Student: The surface this binder covers is mostly β-strand, on a bacterial cupin domain-containing protein. The target sequence is: MISRKVVSGEREMLVQVYLKKGAMIPKHAHESEQMTYVLQGRVKFLVAGDEVLVSEGEVLVIPSGVEHQAEVLDDTFEIDFFSPARHDWLGAKLTRDDSNETATT

The starting minibinder is: VERPRLFRIEPSLDEGGRLKIRARPVNEPDPDEEYVAEFFLRSEDTLVIRIRKADGPEIEAEIAVKLRDPEEARELLEGILEHLRRRARELARR

Structure prediction before any mutation:
Amino acid sequence: MISRKVVSGEREMLVQVYLKKGAMIPKHAHESEQMTYVLQGRVKFLVAGDEVLVSEGEVLVIPSGVEHQAEVLDDTFEIDFFSPARHDWLGAKLTRDDSNETATT
Amino acid sequence: VERPRLFRIEPSLDEGGRLKIRARPVNEPDPDEEYVAEFFLRSEDTLVIRIRKADGPEIEAEIAVKLRDPEEARELLEGILEHLRRRARELARR
Repeated sequence: MISRKVVSGEREMLVQVYLKKGAMIPKHAHESEQMTYVLQGRVKFLVAGDEVLVSEGEVLVIPSGVEHQAEVLDDTFEIDFFSPARHDWLGAKLTRDDSNETATT
Repeated sequence: VERPRLFRIEPSLDEGGRLKIRARPVNEPDPDEEYVAEFFLRSEDTLVIRIRKADGPEIEAEIAVKLRDPEEARELLEGILEHLRRRARELARR
């Protein structure tokens, strides 16, 4: 359901993300400030209790420490930028809190 | 607690065929603010996504990612810009 290619980095991180319709990202928060650019598709975020629909051609800015979760409404390609880098991705597999058992080691 | 901000990226081509990228806040009540989006390399290996006010120096959001391979940084930027140019041409037909 979710395929990630971590392009970089040590201090900051850029991730290319392919998500199948129906994928779920469980609620979480991280130190990293996040900018999510959706190039194709549509994702419904719940960010700090607010529903935010992010469609093709939109950028969502999620501040550091803000809880969010997501439901993928159409097959989606996005680029996620993180500052600082998500340490949980650089040294680890996806957690079981990912919605569709696509976690990889 | 800061709120999430959603921006619609609106690329266009100017007279010289240069890409211009406006960003419009979607989930905010202030429609008079104009922003621009910028995707560029800072040095050969650092890809920047930035949203700033169109008329001022204030940066609304920016993440700069240092990539380990300058060729990959260039390819990523070129891919983003090519996508935006295609989008600009699509929007111009409307």

How do they meet?

Tutor: The binder's first strand pairs with the target backbone at Gly57, Val59 and Val61. Its other strands cover a largely hydrophobic patch around target Met35 and Phe81, and its helix reaches target Val7, Leu14 and Ile79. Structures and binding effects alike are computed, not measured, and may be mistaken.

Student: The starting design is the current lead, and its Arg8 lies against target Glu58 in a salt bridge. Does R8F weaken binding?

Tutor: Yes, the prediction is that it does. Phenylalanine still touches Glu58 but cannot pair with its charge, the likely cost. Binder Lys66 also loses a hydrogen bond to target Ser8.

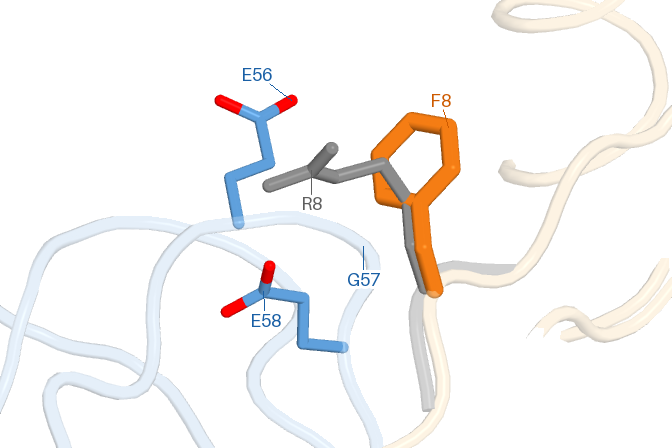
R8F beside target Glu56, Gly57 and Glu58, with the old side chain gray, the new one orange and target residues blue. These views use one predicted model apiece and draw its polar contacts as dashes; the description keeps to bonds found in a majority of the models.

Student: Binder Ala64 only grazes target Glu12. Is the effect of A64G on affinity positive, negative or null?

Tutor: Null, as modelled. Glycine is just as peripheral, so the methyl group probably contributes little. Binder Leu47 gains contact with target Phe81, to no apparent benefit.

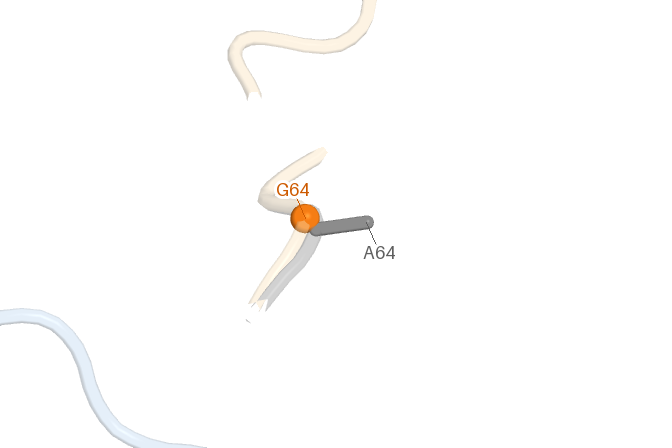
A64G, with no target residue near enough to draw.

Student: Binder Leu6 rests on target Val52, Val54, Glu58 and Leu60. If the current lead acquires L6V, which way would binding move?

Tutor: Downward, most likely. Valine keeps Val52 and Glu58 but seems too short to reach hydrophobic Val54 and Leu60.

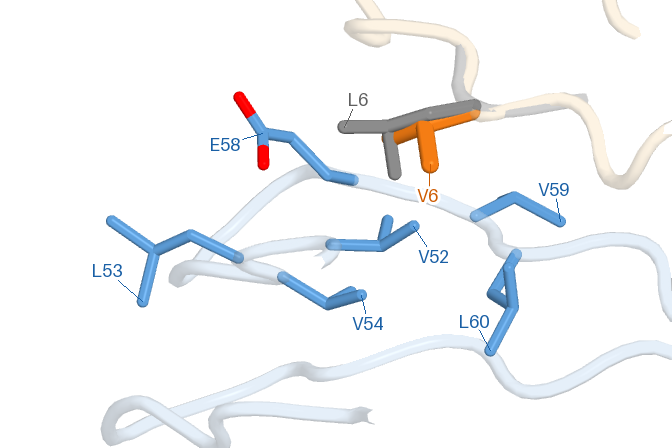
L6V among target Val52, Val54, Glu58 and Leu60.

Student: Which direction does affinity move with R8N, at the arginine paired with target Glu58?

Tutor: Sharply downward, in the prediction. No reliable bound structure emerges, so the new contacts are unknown. Asparagine is short and neutral, and like phenylalanine cannot form the salt bridge.

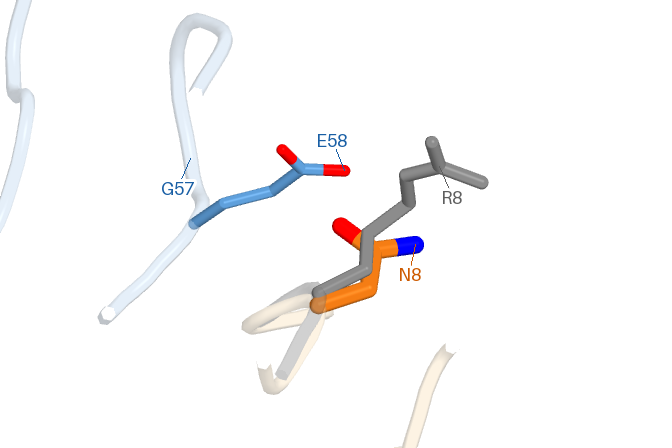
R8N near target Gly57 and Glu58.

Student: Binder Ile63 nestles among target Glu33, Gln34, Met35, Phe81, Phe82 and Ser83, while binder Ile80 meets target Ile79. Is the I63V, I80S mutant predicted to strengthen or weaken binding?

Tutor: To weaken it greatly, with no trustworthy placement of the binder. Both substitutions remove hydrophobic bulk, so either could be responsible.

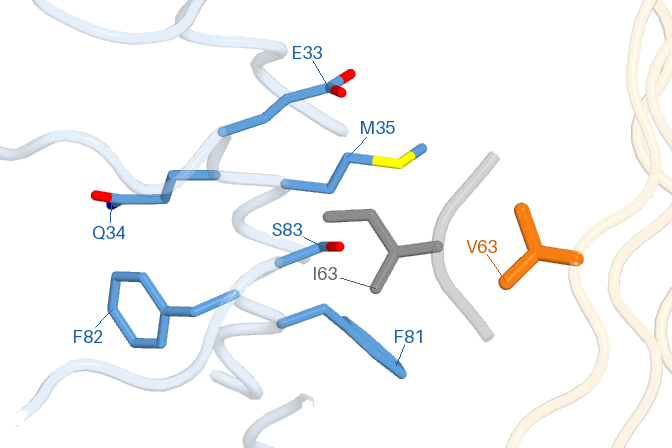
I63V with target Glu33 to Met35 and Phe81 to Ser83, the mutant laid onto the earlier design's pose.

Student: Binder Arg5 makes a backbone hydrogen bond with target Val61, and Arg8 pairs with target Glu58. Can R5K with R8N out-bind the current lead?

Tutor: No, it is expected to fall far short. Both new residues only brush those partners. R8N alone already brings a large drop, so this says little about lysine.

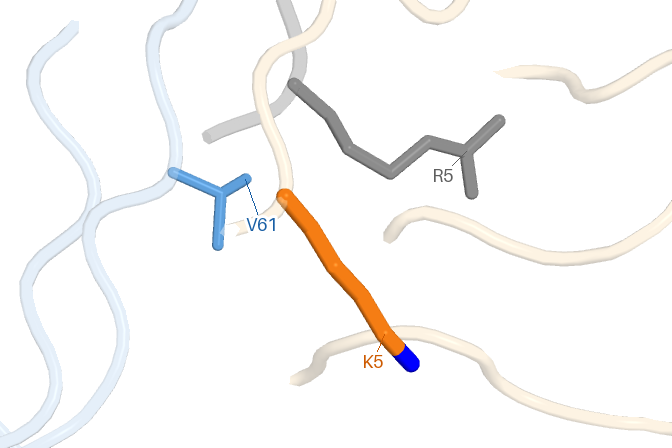
R5K beside target Val61.

Student: Binder Pro4, in the loop before the first strand, touches target Val47. Does P4A weaken binding?

Tutor: No, it is predicted to strengthen it, and this mutant becomes the current lead. Alanine keeps Val47, and binder Leu47 meets target Phe81, but that contact also appears with the neutral A64G. Perhaps a less rigid loop lets the strand settle better; the contacts don't explain the gain.

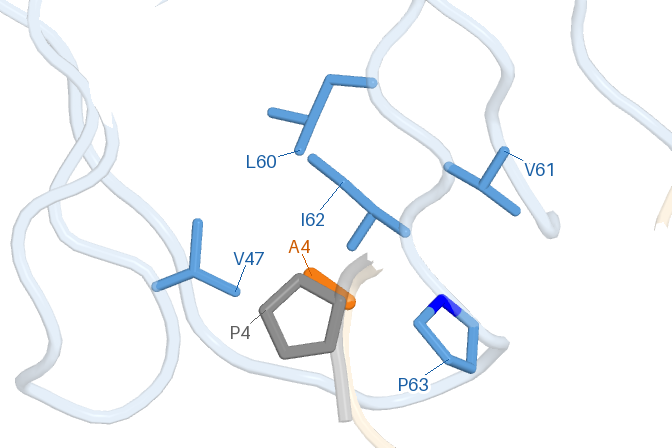
P4A near target Val47 and Leu60 to Pro63.

Student: Binder Arg3 skims target Val61 and Pro63, and binder Ile49 sits on target Met35, Val59 and Phe81. Is the effect of R3K with I49A positive, negative or null?

Tutor: Strongly negative, by prediction. Lys3 skims only Pro63, and Ala49 keeps only Phe81. Binder Leu47, Ile51 and Ala61 also lose contacts with that patch. I suspect a cavity left by alanine, though the substitutions aren't separated.

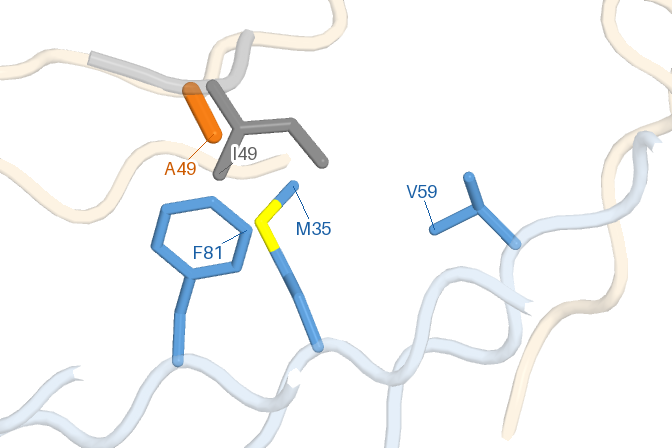
I49A facing target Met35, Val59 and Phe81.

Student: Binder Phe7 bonds to the backbone of target Val59 and leans on Val61. Binder Val65 covers target Glu12, Met13 and Leu14. With F7M and V65S, which way would binding move?

Tutor: Far downward, most likely. Met7 keeps the backbone bond but loses Val61, while Ser65 trades its packing for a hydrogen bond to Glu12. Surrounding contacts shift too. Lost hydrophobic coverage at either site could account for it.

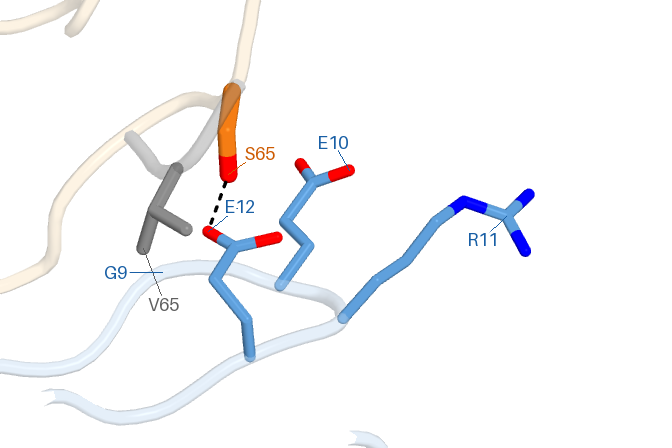
V65S near target Gly9 to Glu12, with the old binder laid onto the new pose.

Student: Binder Arg8 pairs with target Glu58, and Ile63 fills the site by target Met35 and Phe81. Where does affinity go with R8M and I63L?

Tutor: Steeply downward, as computed. Leu63 touches the same residues as isoleucine, and Met8 lies on target Gly57 and Glu58 without a salt bridge. The missing charge fits the earlier Arg8 mutants, but leucine's shape may also matter.

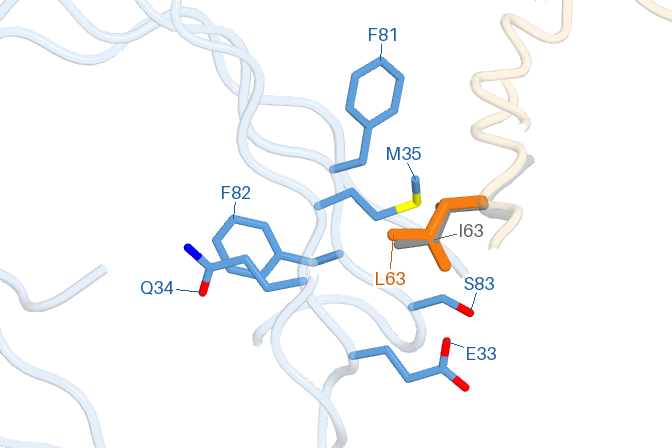
I63L among target Glu33 to Met35 and Phe81 to Ser83.

Student: Binder Ile9 contacts target Gly57 and Val59, with a backbone bond to Gly57. Binder Glu72 touches target Val7. Is the I9L, E72Q mutant predicted to strengthen or weaken binding?

Tutor: To strengthen it, so both join P4A in the current lead. Leu9 keeps those contacts and adds target Tyr37. Gln72 stays on Val7, though binder Leu76 loses touch with it. Leucine's shape may fit better, or a neutral side chain may suit the valine; neither can be credited alone.

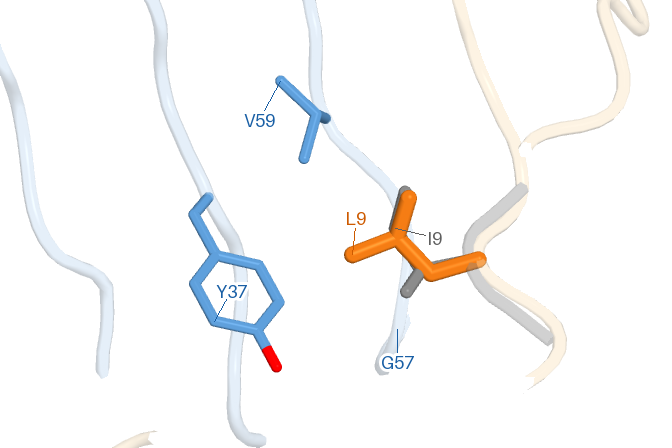
I9L with target Tyr37, Gly57 and Val59.

Student: Binder Ile63 occupies the site by target Met35 and Phe81, and Val65 lies along target Glu12 to Leu14. Can I63S with V65I out-bind the current lead?

Tutor: No, it falls short in the prediction. Ser63 retains only Phe81. Ile65 gives up target Met13 but reaches Phe81, perhaps partly filling the space that small, polar serine leaves.

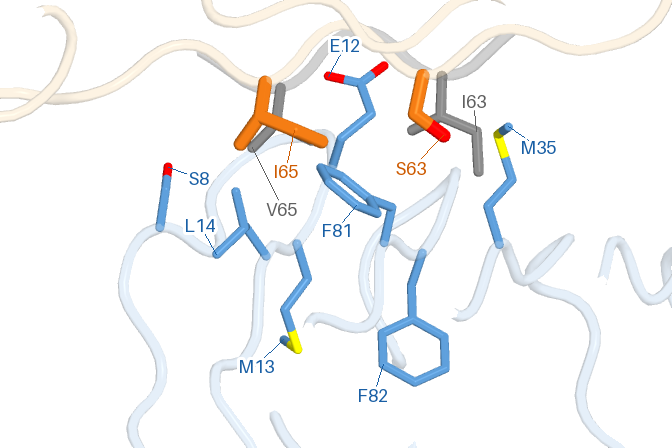
V65I and I63S near target Glu12 to Leu14, Met35, Phe81 and Phe82.

Student: Binder Leu67, in a loop, touches target Val7 and Ser8. Does L67F weaken binding?

Tutor: No, predicted binding looks unaffected, and leucine stays. The ring keeps Val7 and swaps Ser8 for target Leu14, apparently an even trade.

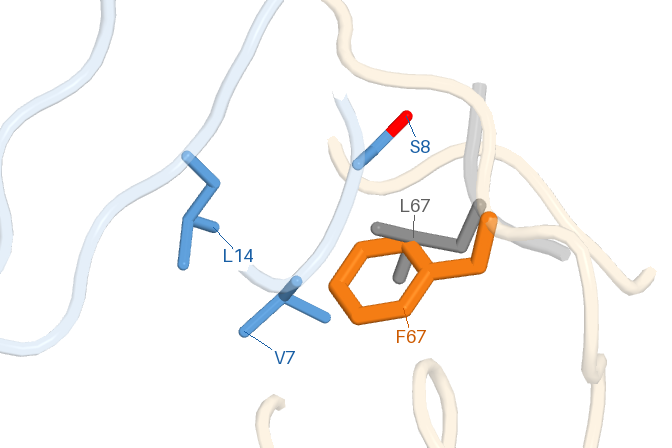
L67F beside target Val7, Ser8 and Leu14.

Student: Binder Ile49 meets target Met35, Val59 and Phe81, while Ala64 grazes target Glu12. Is I49L with A64G positive, negative or null for affinity?

Tutor: Null, as modelled, so the current lead stands. Leucine keeps the same partners and glycine remains marginal. Since A64G alone is neutral, position 49 seems to need hydrophobic bulk more than a particular branching.

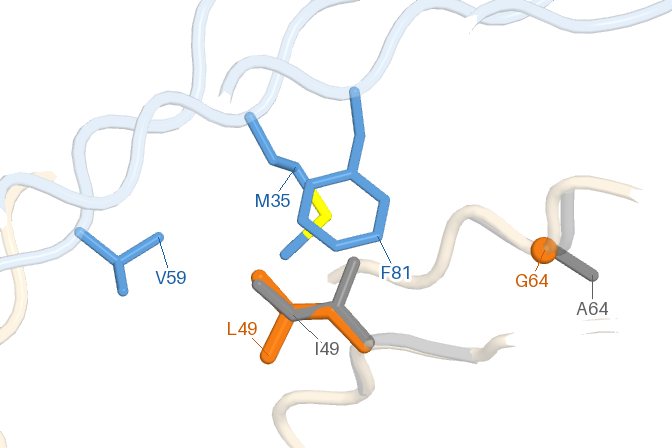
I49L against target Met35, Val59 and Phe81, in the mutant also carrying A64G.

Student: Binder Val26 has only glancing contact with target Glu58, as Ala64 does with target Glu12. With V26N and A64Y, which way would binding move?

Tutor: Most likely a long way down. Asn26 hydrogen-bonds to Glu58, Tyr64 hardly engages Glu12, and binder Ile63 loses target Glu33. Asparagine might disturb the salt bridge, or tyrosine its own strand, but the contacts don't explain so large a drop.

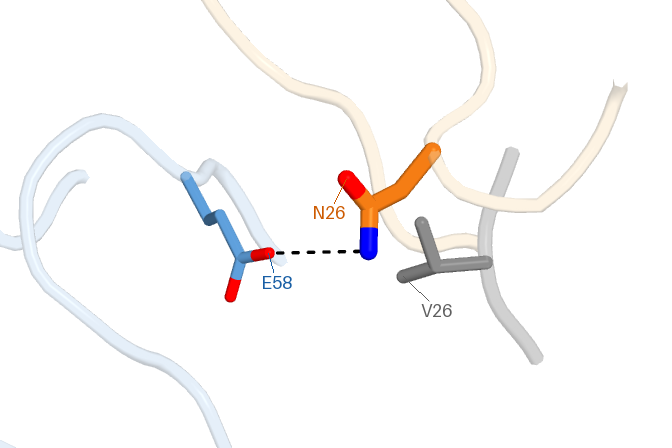
V26N beside target Glu58.

Student: Binder Leu9 rests on target Tyr37, Gly57 and Val59. Which direction does affinity move with L9V?

Tutor: Sharply downward, by prediction. Valine keeps Tyr37, Val59 and the backbone bond, but no longer packs against Gly57. Isoleucine and leucine both do, suggesting that valine is too small here.

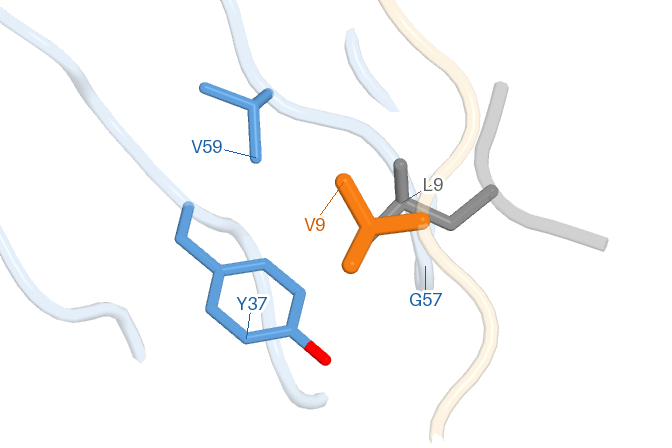
L9V with target Tyr37, Gly57 and Val59.

Student: Leu9 has those same partners, and binder Leu67 touches target Val7 and Ser8. Is the L9M, L67Y mutant predicted to strengthen or weaken binding?

Tutor: To weaken it greatly. Met9 preserves leucine's contacts, Tyr67 keeps only Val7, and binder Ile63, Val65 and Gln72 each lose a partner. Phenylalanine is tolerated at 67, so tyrosine's hydroxyl may be at fault, but so may methionine's flexibility.

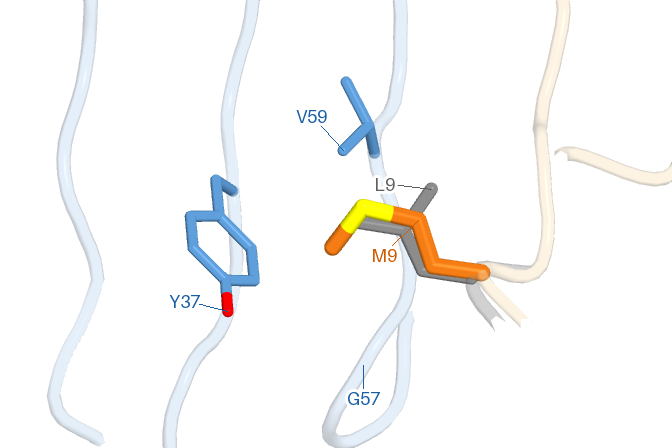
L9M with target Tyr37, Gly57 and Val59.

Student: Which design comes out best overall?

Tutor: The one carrying P4A, I9L and E72Q, predicted to bind better than the start, with a confidently modelled interface: VERARLFRLEPSLDEGGRLKIRARPVNEPDPDEEYVAEFFLRSEDTLVIRIRKADGPEIEAEIAVKLRDPEQARELLEGILEHLRRRARELARR

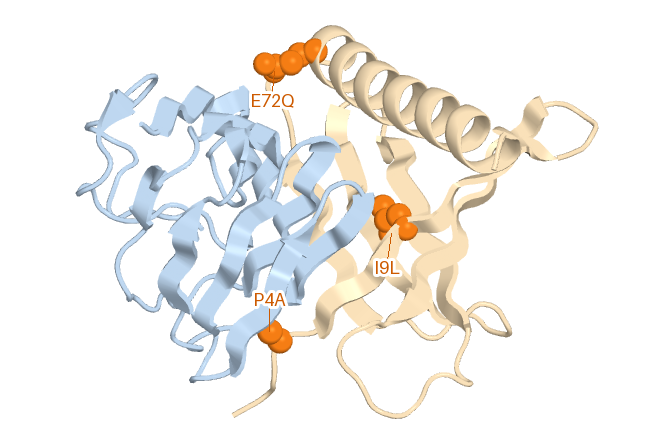
The final complex, with the target pale blue, the binder pale orange and side chains that differ from the start as orange spheres.

Student: What does this target want from a binder?

Tutor: The predictions favor a strand paired with target Gly57 to Val61. Along it, they favor leucine at binder position 6 to reach target Val54 and Leu60, arginine at 8 for target Glu58, and leucine at 9 against target Tyr37 and Gly57. Alanine at 4 is preferred to proline.

The patch around target Met35 and Phe81 appears to want isoleucine or leucine at binder position 49 and isoleucine at 63. Hydrophobic residues at 7, 65 and 80 look worth keeping, though that evidence comes from paired substitutions, as does the case for glutamine at 72. Position 64 tolerates glycine, and 67 phenylalanine.

The predictions argue against removing the charge at 8, shrinking the hydrophobic side chains that face the target, and assuming that a new hydrogen bond means a better design.